The target is a DUF427 domain-containing protein from Alphaproteobacteria. Its site spans strands and loops, where charged side chains, mostly basic, lie among hydrophobic ones.

Target sequence: MFVASLGDTVIAKSEDCLVIENNIYFPENDVKTEYLFQTETLTRCPWKGMATYFDIKTMENSVKDGAWSYLRPKSKAKRIKGHIAFWKDVVVKELPAN

Starting antibody Fv: VH: QVQLVQSGAEVKKPGASVKVSCKASGYTLTDDDMQWVRQAPGQGLEWMGEIVPGVNSIEYTENFKDRVTMTRDTSTSTVYMELSSLRSEDTAVYYCARGLSYTRGKVSKEVWGQGTLVTVSS VL: DIQMTQSPSSLSASVGDRVTITCGASENIRYALNWYQQKPGKAPKLLIYGAKKLYDGVPSRFSGSGSGTDFTLTISSLQPEDFATYYCQNFFSPVSTFGQGTKVEIK

The two are predicted to dock like this:
Amino acid sequence: MFVASLGDTVIAKSEDCLVIENNIYFPENDVKTEYLFQTETLTRCPWKGMATYFDIKTMENSVKDGAWSYLRPKSKAKRIKGHIAFWKDVVVKELPAN
Amino acid sequence: QVQLVQSGAEVKKPGASVKVSCKASGYTLTDDDMQWVRQAPGQGLEWMGEIVPGVNSIEYTENFKDRVTMTRDTSTSTVYMELSSLRSEDTAVYYCARGLSYTRGKVSKEVWGQGTLVTVSS
Amino acid sequence: DIQMTQSPSSLSASVGDRVTITCGASENIRYALNWYQQKPGKAPKLLIYGAKKLYDGVPSRFSGSGSGTDFTLTISSLQPEDFATYYCQNFFSPVSTFGQGTKVEIK
């Protein structure tokens, strides 16, 4: 079980996360996407492909480009398609299973 | 200095194959992708495909997927592009190029090989 | 594969002119677009990456704009060394594609 939070606000919670290069990738359906706003920021990883970035805005806090996702990943990364990872002030914790 | 050095020009007959090499120097061949781009005389750039040597990840454009093979030899920092069933339309300069990486806020240096002229004539 | 269509195919311009070149994508590629310059007999050189970011060492007279399906390369004041062919490239999908090119010629 992983939980992503910004301040006191839970942004994502999932038992189905993928861990790639020490980043926790949440399935899109387990993320509160109403807090995510796509930006013009992008990165390119040679084997994963092009990553799109999102601002995170809650009632109390905001983080510029605090999340990313690979919308069209390359063949070796197809499992993370549409998954969302977090960084900066977003805290990702592993919790005990149920 | 970071460089990509390609094998020399080749003359081939229709139906043959050609294998062009691209050797990286000034850095260890890494997880950065290596793209292959060709340009026929008087024509535009045509992306053929790419290889990420460290993980052996390969992508081909639809037009070339049945005739192109990309391989690597990480011990010699070299990638290869082999094009089979050559036609006169395959006469072109073939370039290898290091793809840009933006991971972790870092932008890799753009590098192109010098190009390899492949002439296909009867 | 995503198709990239450049316009115009060629143009004639004088030193000092403002030049614009457009690139259209067959589907939304967001900001995943590069611009290259190529002179005869030479490998291409990157100018703009990520639609609008200036590559290191490229003169500030070059700029890129647009997103989604419509992109523009602008040269604010054409210099003698800018007579070349310009290409856009998509990198949104795993398979990349180039536009057909725009040749900028001396008037």

Every structure and outcome here comes from a computed prediction of the complex, and none is measured. Numbering runs sequentially along each chain, and antibody residues are always labelled heavy or light.

At the outset, heavy D33 and heavy E50 form salt bridges with target R44, while heavy Y102 lies along target L42, T43 and R44. Light F91 and light F92 touch target M50, and light E27 pairs with target R72. Each design is made from the parent, the best so far, and compared with it.

The predicted effect of heavy L100I + light F92Y + light S93R is weaker binding. Heavy I100 keeps the backbone hydrogen bond to target R44, and light Y92 adds a hydrogen bond to target R72. However, light R93 puts a positive charge beside that same arginine, which loses its salt bridge to light E27. Repulsion is a plausible cause, though no swap is isolated.

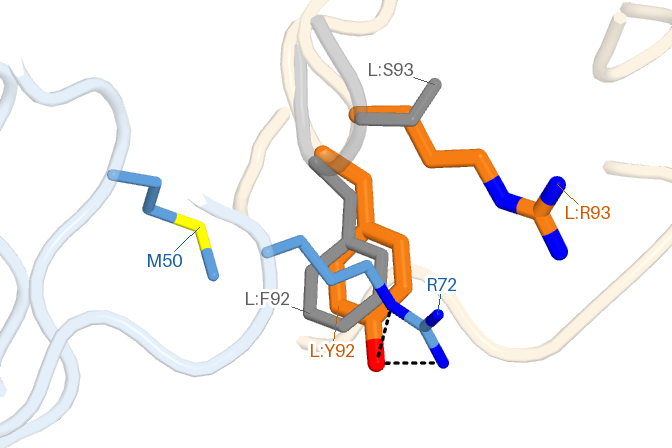
Light F92Y + light S93R near target M50 and R72, with old side chains in gray, new ones in orange and target residues in blue. Here and below, any dashes link polar atoms that lie close in one sampled model; some don't hold up in repeat predictions, and the text doesn't count them.

Heavy D33M + light G50E gives a predicted binder comparable to the parent, which stays. Methionine trades the salt bridge to target R44 for packing against target R44 and P46, and heavy E50 loses its bridge to that arginine too. Light position 50 only grazes target L42 either way. New contacts, including a hydrogen bond from light Y31 to target E40, may offset the losses.

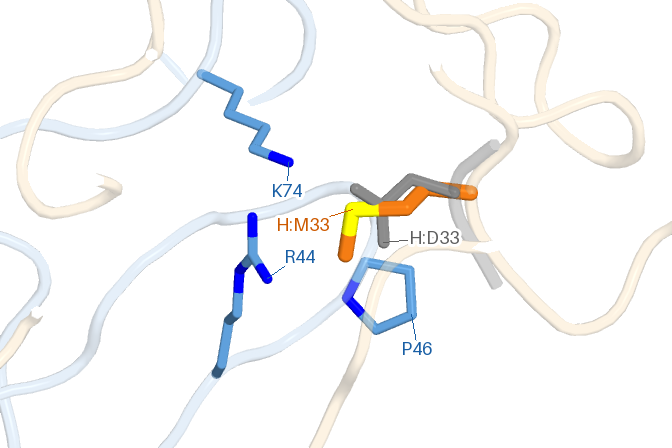
Heavy D33M with target R44, P46 and K74.

The parent is changed by heavy D33Y + heavy L100V + light F92Q, and modelled binding suffers. At target R44, heavy Y33 offers a hydrogen bond and packing in place of a salt bridge, while heavy V100 loses the backbone hydrogen bond. Polar light Q92 gives up target M50. Any of these losses could contribute.

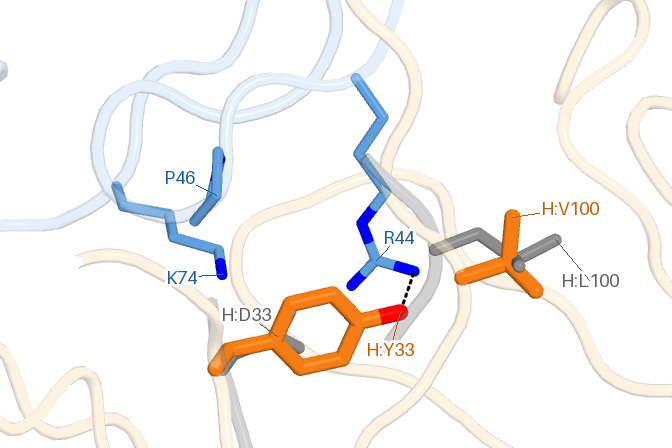
Heavy D33Y + heavy L100V with target R44, P46 and K74.

From what the model predicts, heavy D31Y likely has little effect on binding. Both side chains merely brush target P46, so the ring adds no real packing. Heavy V55 loses its backbone hydrogen bond to target K76, and the swap is not kept.

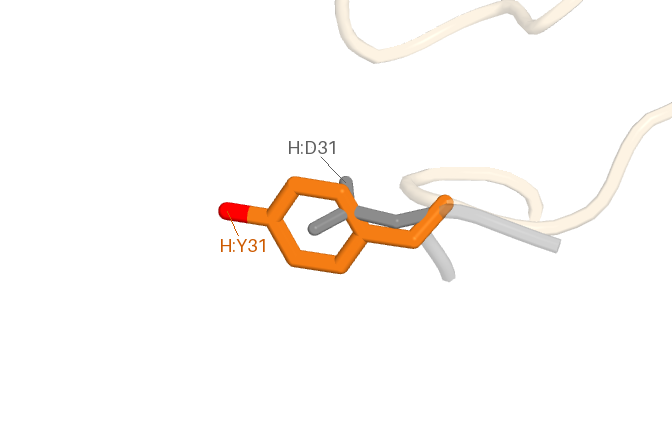
Heavy D31Y, with no target residue close enough to draw.

According to the structural model, heavy D33Y + heavy S101D + light P94L sharply decreases predicted binding. In the parent, these positions respectively form a salt bridge with target R44, hydrogen-bond to its backbone, and rest against target R72 and K74. The new design cannot be placed reliably on the target, so there are no new contacts to explain the drop.

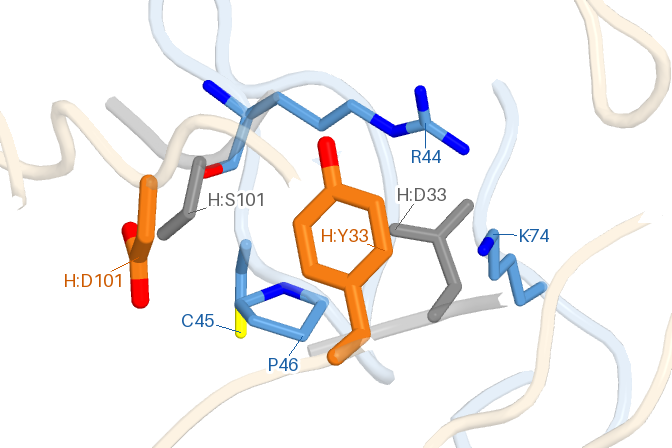
Heavy D33Y + heavy S101D with target R44, C45, P46 and K74.

Were the parent to take on heavy L100F + light F92V, the result would be a loss of predicted binding. Both positions keep their partners, but nearby, heavy Y102 stops packing against target R44 and light F91 leaves target M50. The altered side-chain sizes may unsettle their neighbours.

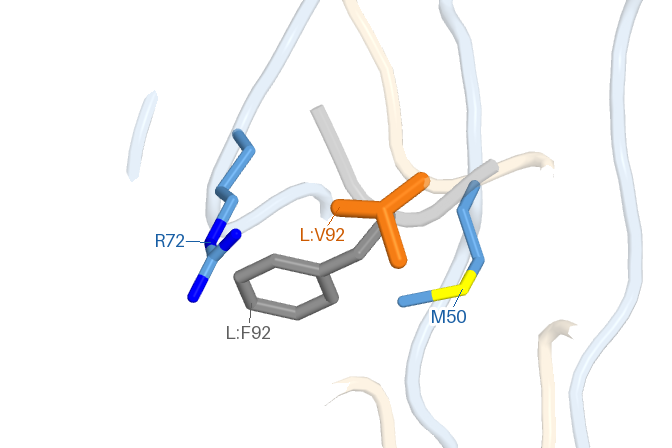
Light F92V with target M50 and R72.

The predicted effect of heavy D33G + light A32I + light F91P is that binding weakens. Glycine removes a salt bridge to target R44, and light I32 shifts from target M50 to L42. Proline retains almost nothing of the ring's contact with target L42, R44 and M50. Gains elsewhere apparently cannot repay the loss of two central side chains.

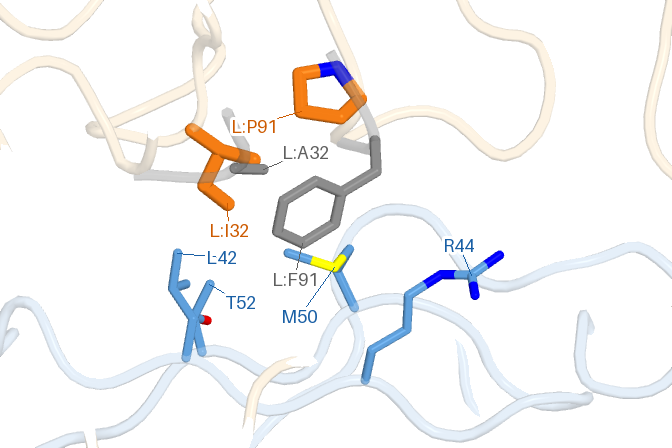
Light A32I + light F91P with target L42, R44, M50 and T52.

With light P94I, the design is a weaker predicted binder than the parent. Proline touches target R72 and K74, whereas isoleucine reaches only the lysine. This swap stands alone, suggesting that proline's compact ring, or its restraint on the backbone, suits this part of CDR-L3.

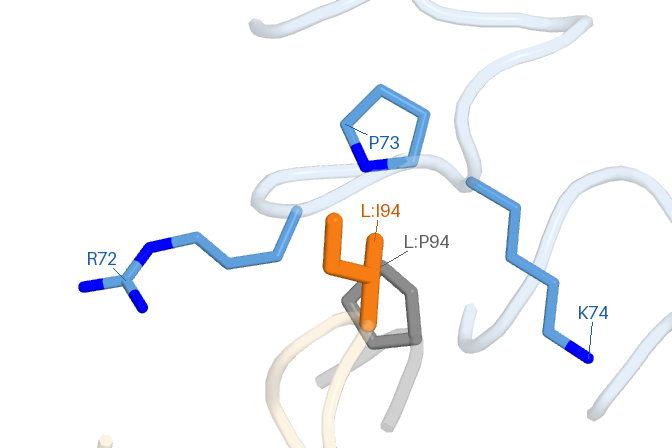
Light P94I with target R72, P73 and K74.

The parent is changed by heavy Y102A + heavy R104I, and computed binding improves. Alanine gives up the tyrosine's packing along target L42, T43 and R44, as well as its backbone hydrogen bond. Heavy position 104 has no stable contact before or after. The antibody shifts, bringing heavy D31 and heavy V55 against target P46. Removing a positive charge may help at this basic site, but the contacts do not clearly explain the gain. This design becomes the parent.

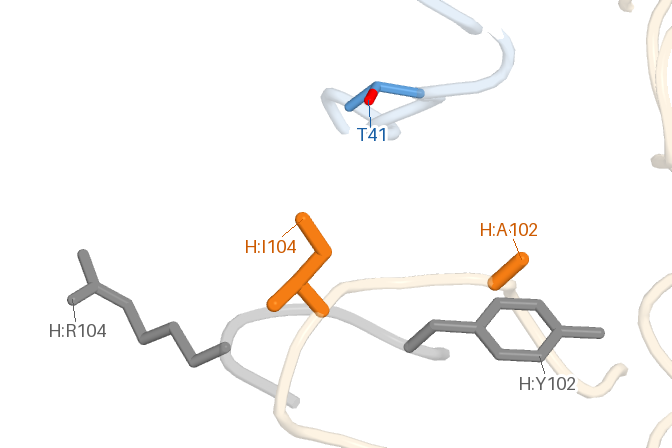
Heavy Y102A + heavy R104I with target T41, the old binder laid onto the new pose.

From what the model predicts, light F92Y likely diminishes binding. In the shifted pose, phenylalanine nestles against target L42, M50, T52 and R72, while tyrosine keeps only target M50 and R72. The added hydroxyl may fit poorly in this partly hydrophobic patch.

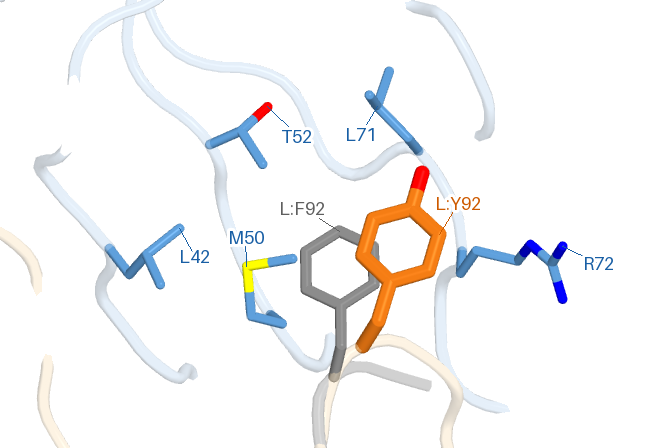
Light F92Y with target L42, M50, T52, L71 and R72.

According to the model, heavy D33N + light Y31F decreases computed binding. Asparagine packs more closely against target R44 but has no charge, and light F31 keeps target E40 while losing L42. Light F92 also leaves target M50. Lost charge or lost hydrophobic contact may outweigh the regained salt bridge between light K52 and target E40.

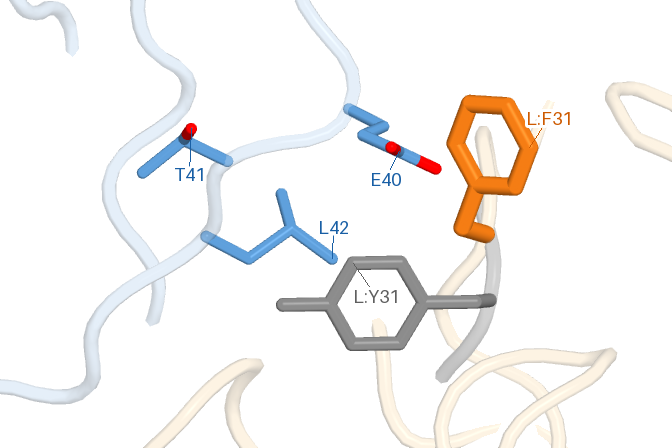
Light Y31F with target E40, T41 and L42.

Were the parent to take on heavy S101R + light F91E, the expected result would be improved binding. Light F91, which in this parent lies against target M50 alone, becomes a glutamate that forms a salt bridge with target R44. Heavy R101 rests on target P46, where serine only skimmed target R44, and heavy D33 gains a bridge to target K74. Better charge pairing is a reasonable explanation, though the swaps are not tested separately. Both carry forward.

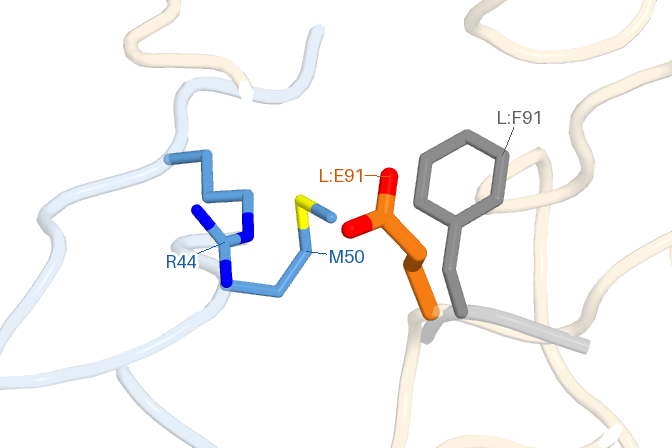
Light F91E with target R44 and M50.

The likely effect of heavy D32Y is stronger modelled binding. Old and new side chains alike scarcely reach target P46. Elsewhere, heavy V55 exchanges a hydrogen bond to target K76 for packing, and heavy D33 and heavy E59 lose some contact. These changes leave the gain unexplained, but the swap joins the parent.

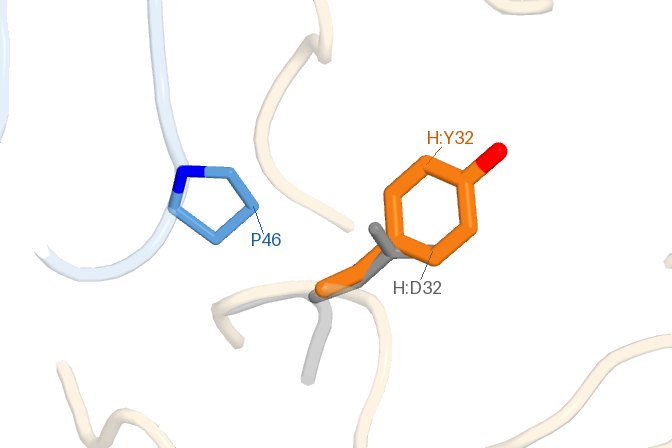
Heavy D32Y with target P46.

Heavy V52T + heavy R101I + heavy A102Y gives a stronger predicted binder than the parent. Threonine preserves valine's packing against target P46 and W47 and adds a hydrogen bond to the proline's backbone. Isoleucine touches target P46 without arginine's charge. The restored tyrosine keeps the backbone hydrogen bond that alanine by now makes to target R44, and covers target L42, T43, R44 and M50, so its earlier removal may not have been what helped. All three swaps are kept.

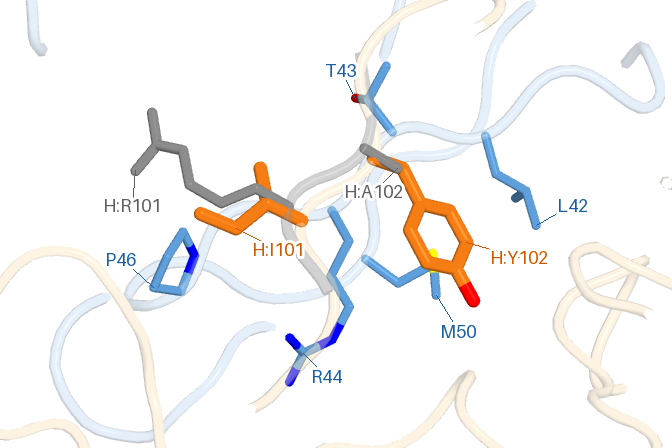
Heavy A102Y + heavy R101I with target L42, T43, R44, P46 and M50.

The parent is changed by light E27L + light Y31W, and predicted binding declines. Tryptophan touches target T39 and E40 just as tyrosine does, but leucine forfeits the salt bridge to target R72 and finds no other partner. That lost charge pair is the more evident suspect.

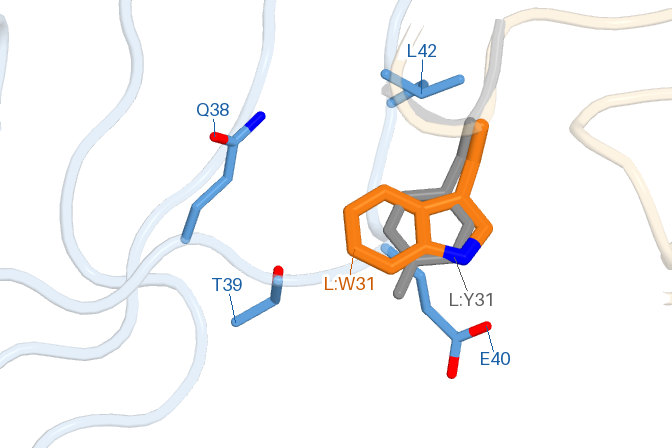
Light Y31W with target Q38, T39, E40 and L42.

From what the model predicts, heavy V55W likely leaves binding about the same. Valine touches target W47 and K76, and tryptophan only the former. Extra bulk seems to buy nothing here, and the parent stays.

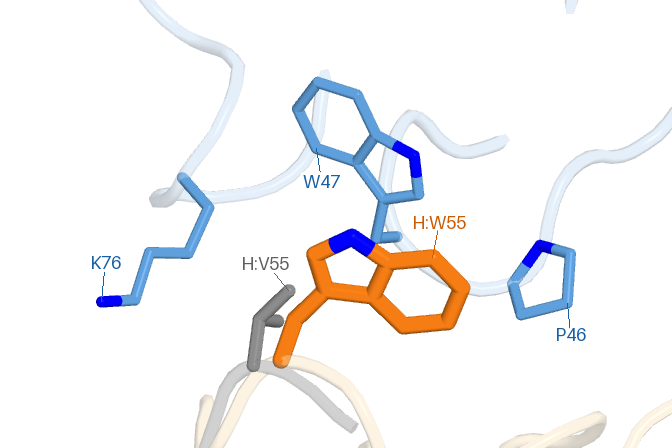
Heavy V55W with target P46, W47 and K76.

According to the structural model, heavy E110Q leaves predicted binding essentially unaffected. Neither side chain holds a lasting contact with the target, which probably explains why this charge is dispensable. The swap is not kept.

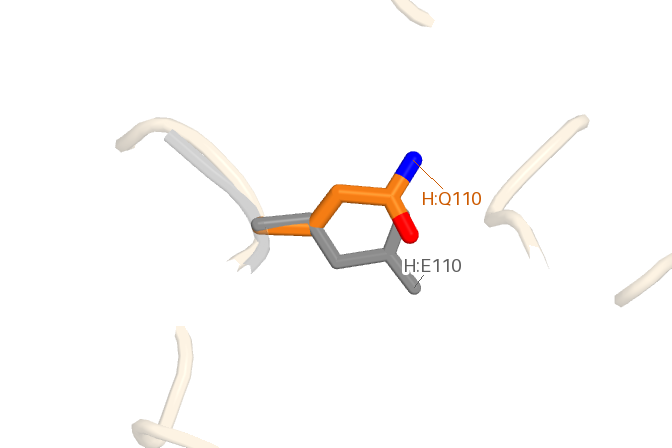
Heavy E110Q, with no target residue close enough to draw.

The best design carries heavy D32Y + heavy V52T + heavy S101I + heavy R104I + light F91E. It is predicted to bind far better than the start, with a confidently modelled interface.

Its sequence: VH: QVQLVQSGAEVKKPGASVKVSCKASGYTLTDYDMQWVRQAPGQGLEWMGEITPGVNSIEYTENFKDRVTMTRDTSTSTVYMELSSLRSEDTAVYYCARGLIYTIGKVSKEVWGQGTLVTVSS VL: DIQMTQSPSSLSASVGDRVTITCGASENIRYALNWYQQKPGKAPKLLIYGAKKLYDGVPSRFSGSGSGTDFTLTISSLQPEDFATYYCQNEFSPVSTFGQGTKVEIK

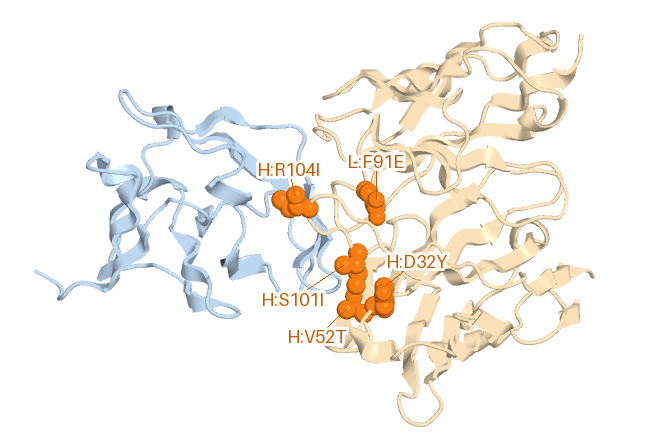
The whole final complex, with the target pale blue, the binder pale orange and side chains that differ from the start as orange spheres.

The predictions favor acidic side chains placed directly against this target's basic ones: heavy D33 and heavy E50 at target R44 and K74, light E91 at target R44, and light E27 at target R72. Around these they favor fitted packing, with aromatic heavy Y102 along the target strand, hydrophobic heavy I101 on target P46, and heavy I104, which ends up against target T43, Y53 and W87. Small, polar heavy T52 both packs and hydrogen-bonds at target P46. Heavy Y32 is also preferred, for no clear structural reason.

The predictions also favor keeping light F92 and light P94, since every design replacing either fares worse, though often alongside other swaps. They argue against putting a positive charge beside target R72 or removing its acidic partner, and they give no reward for larger rings at heavy positions 31 and 55.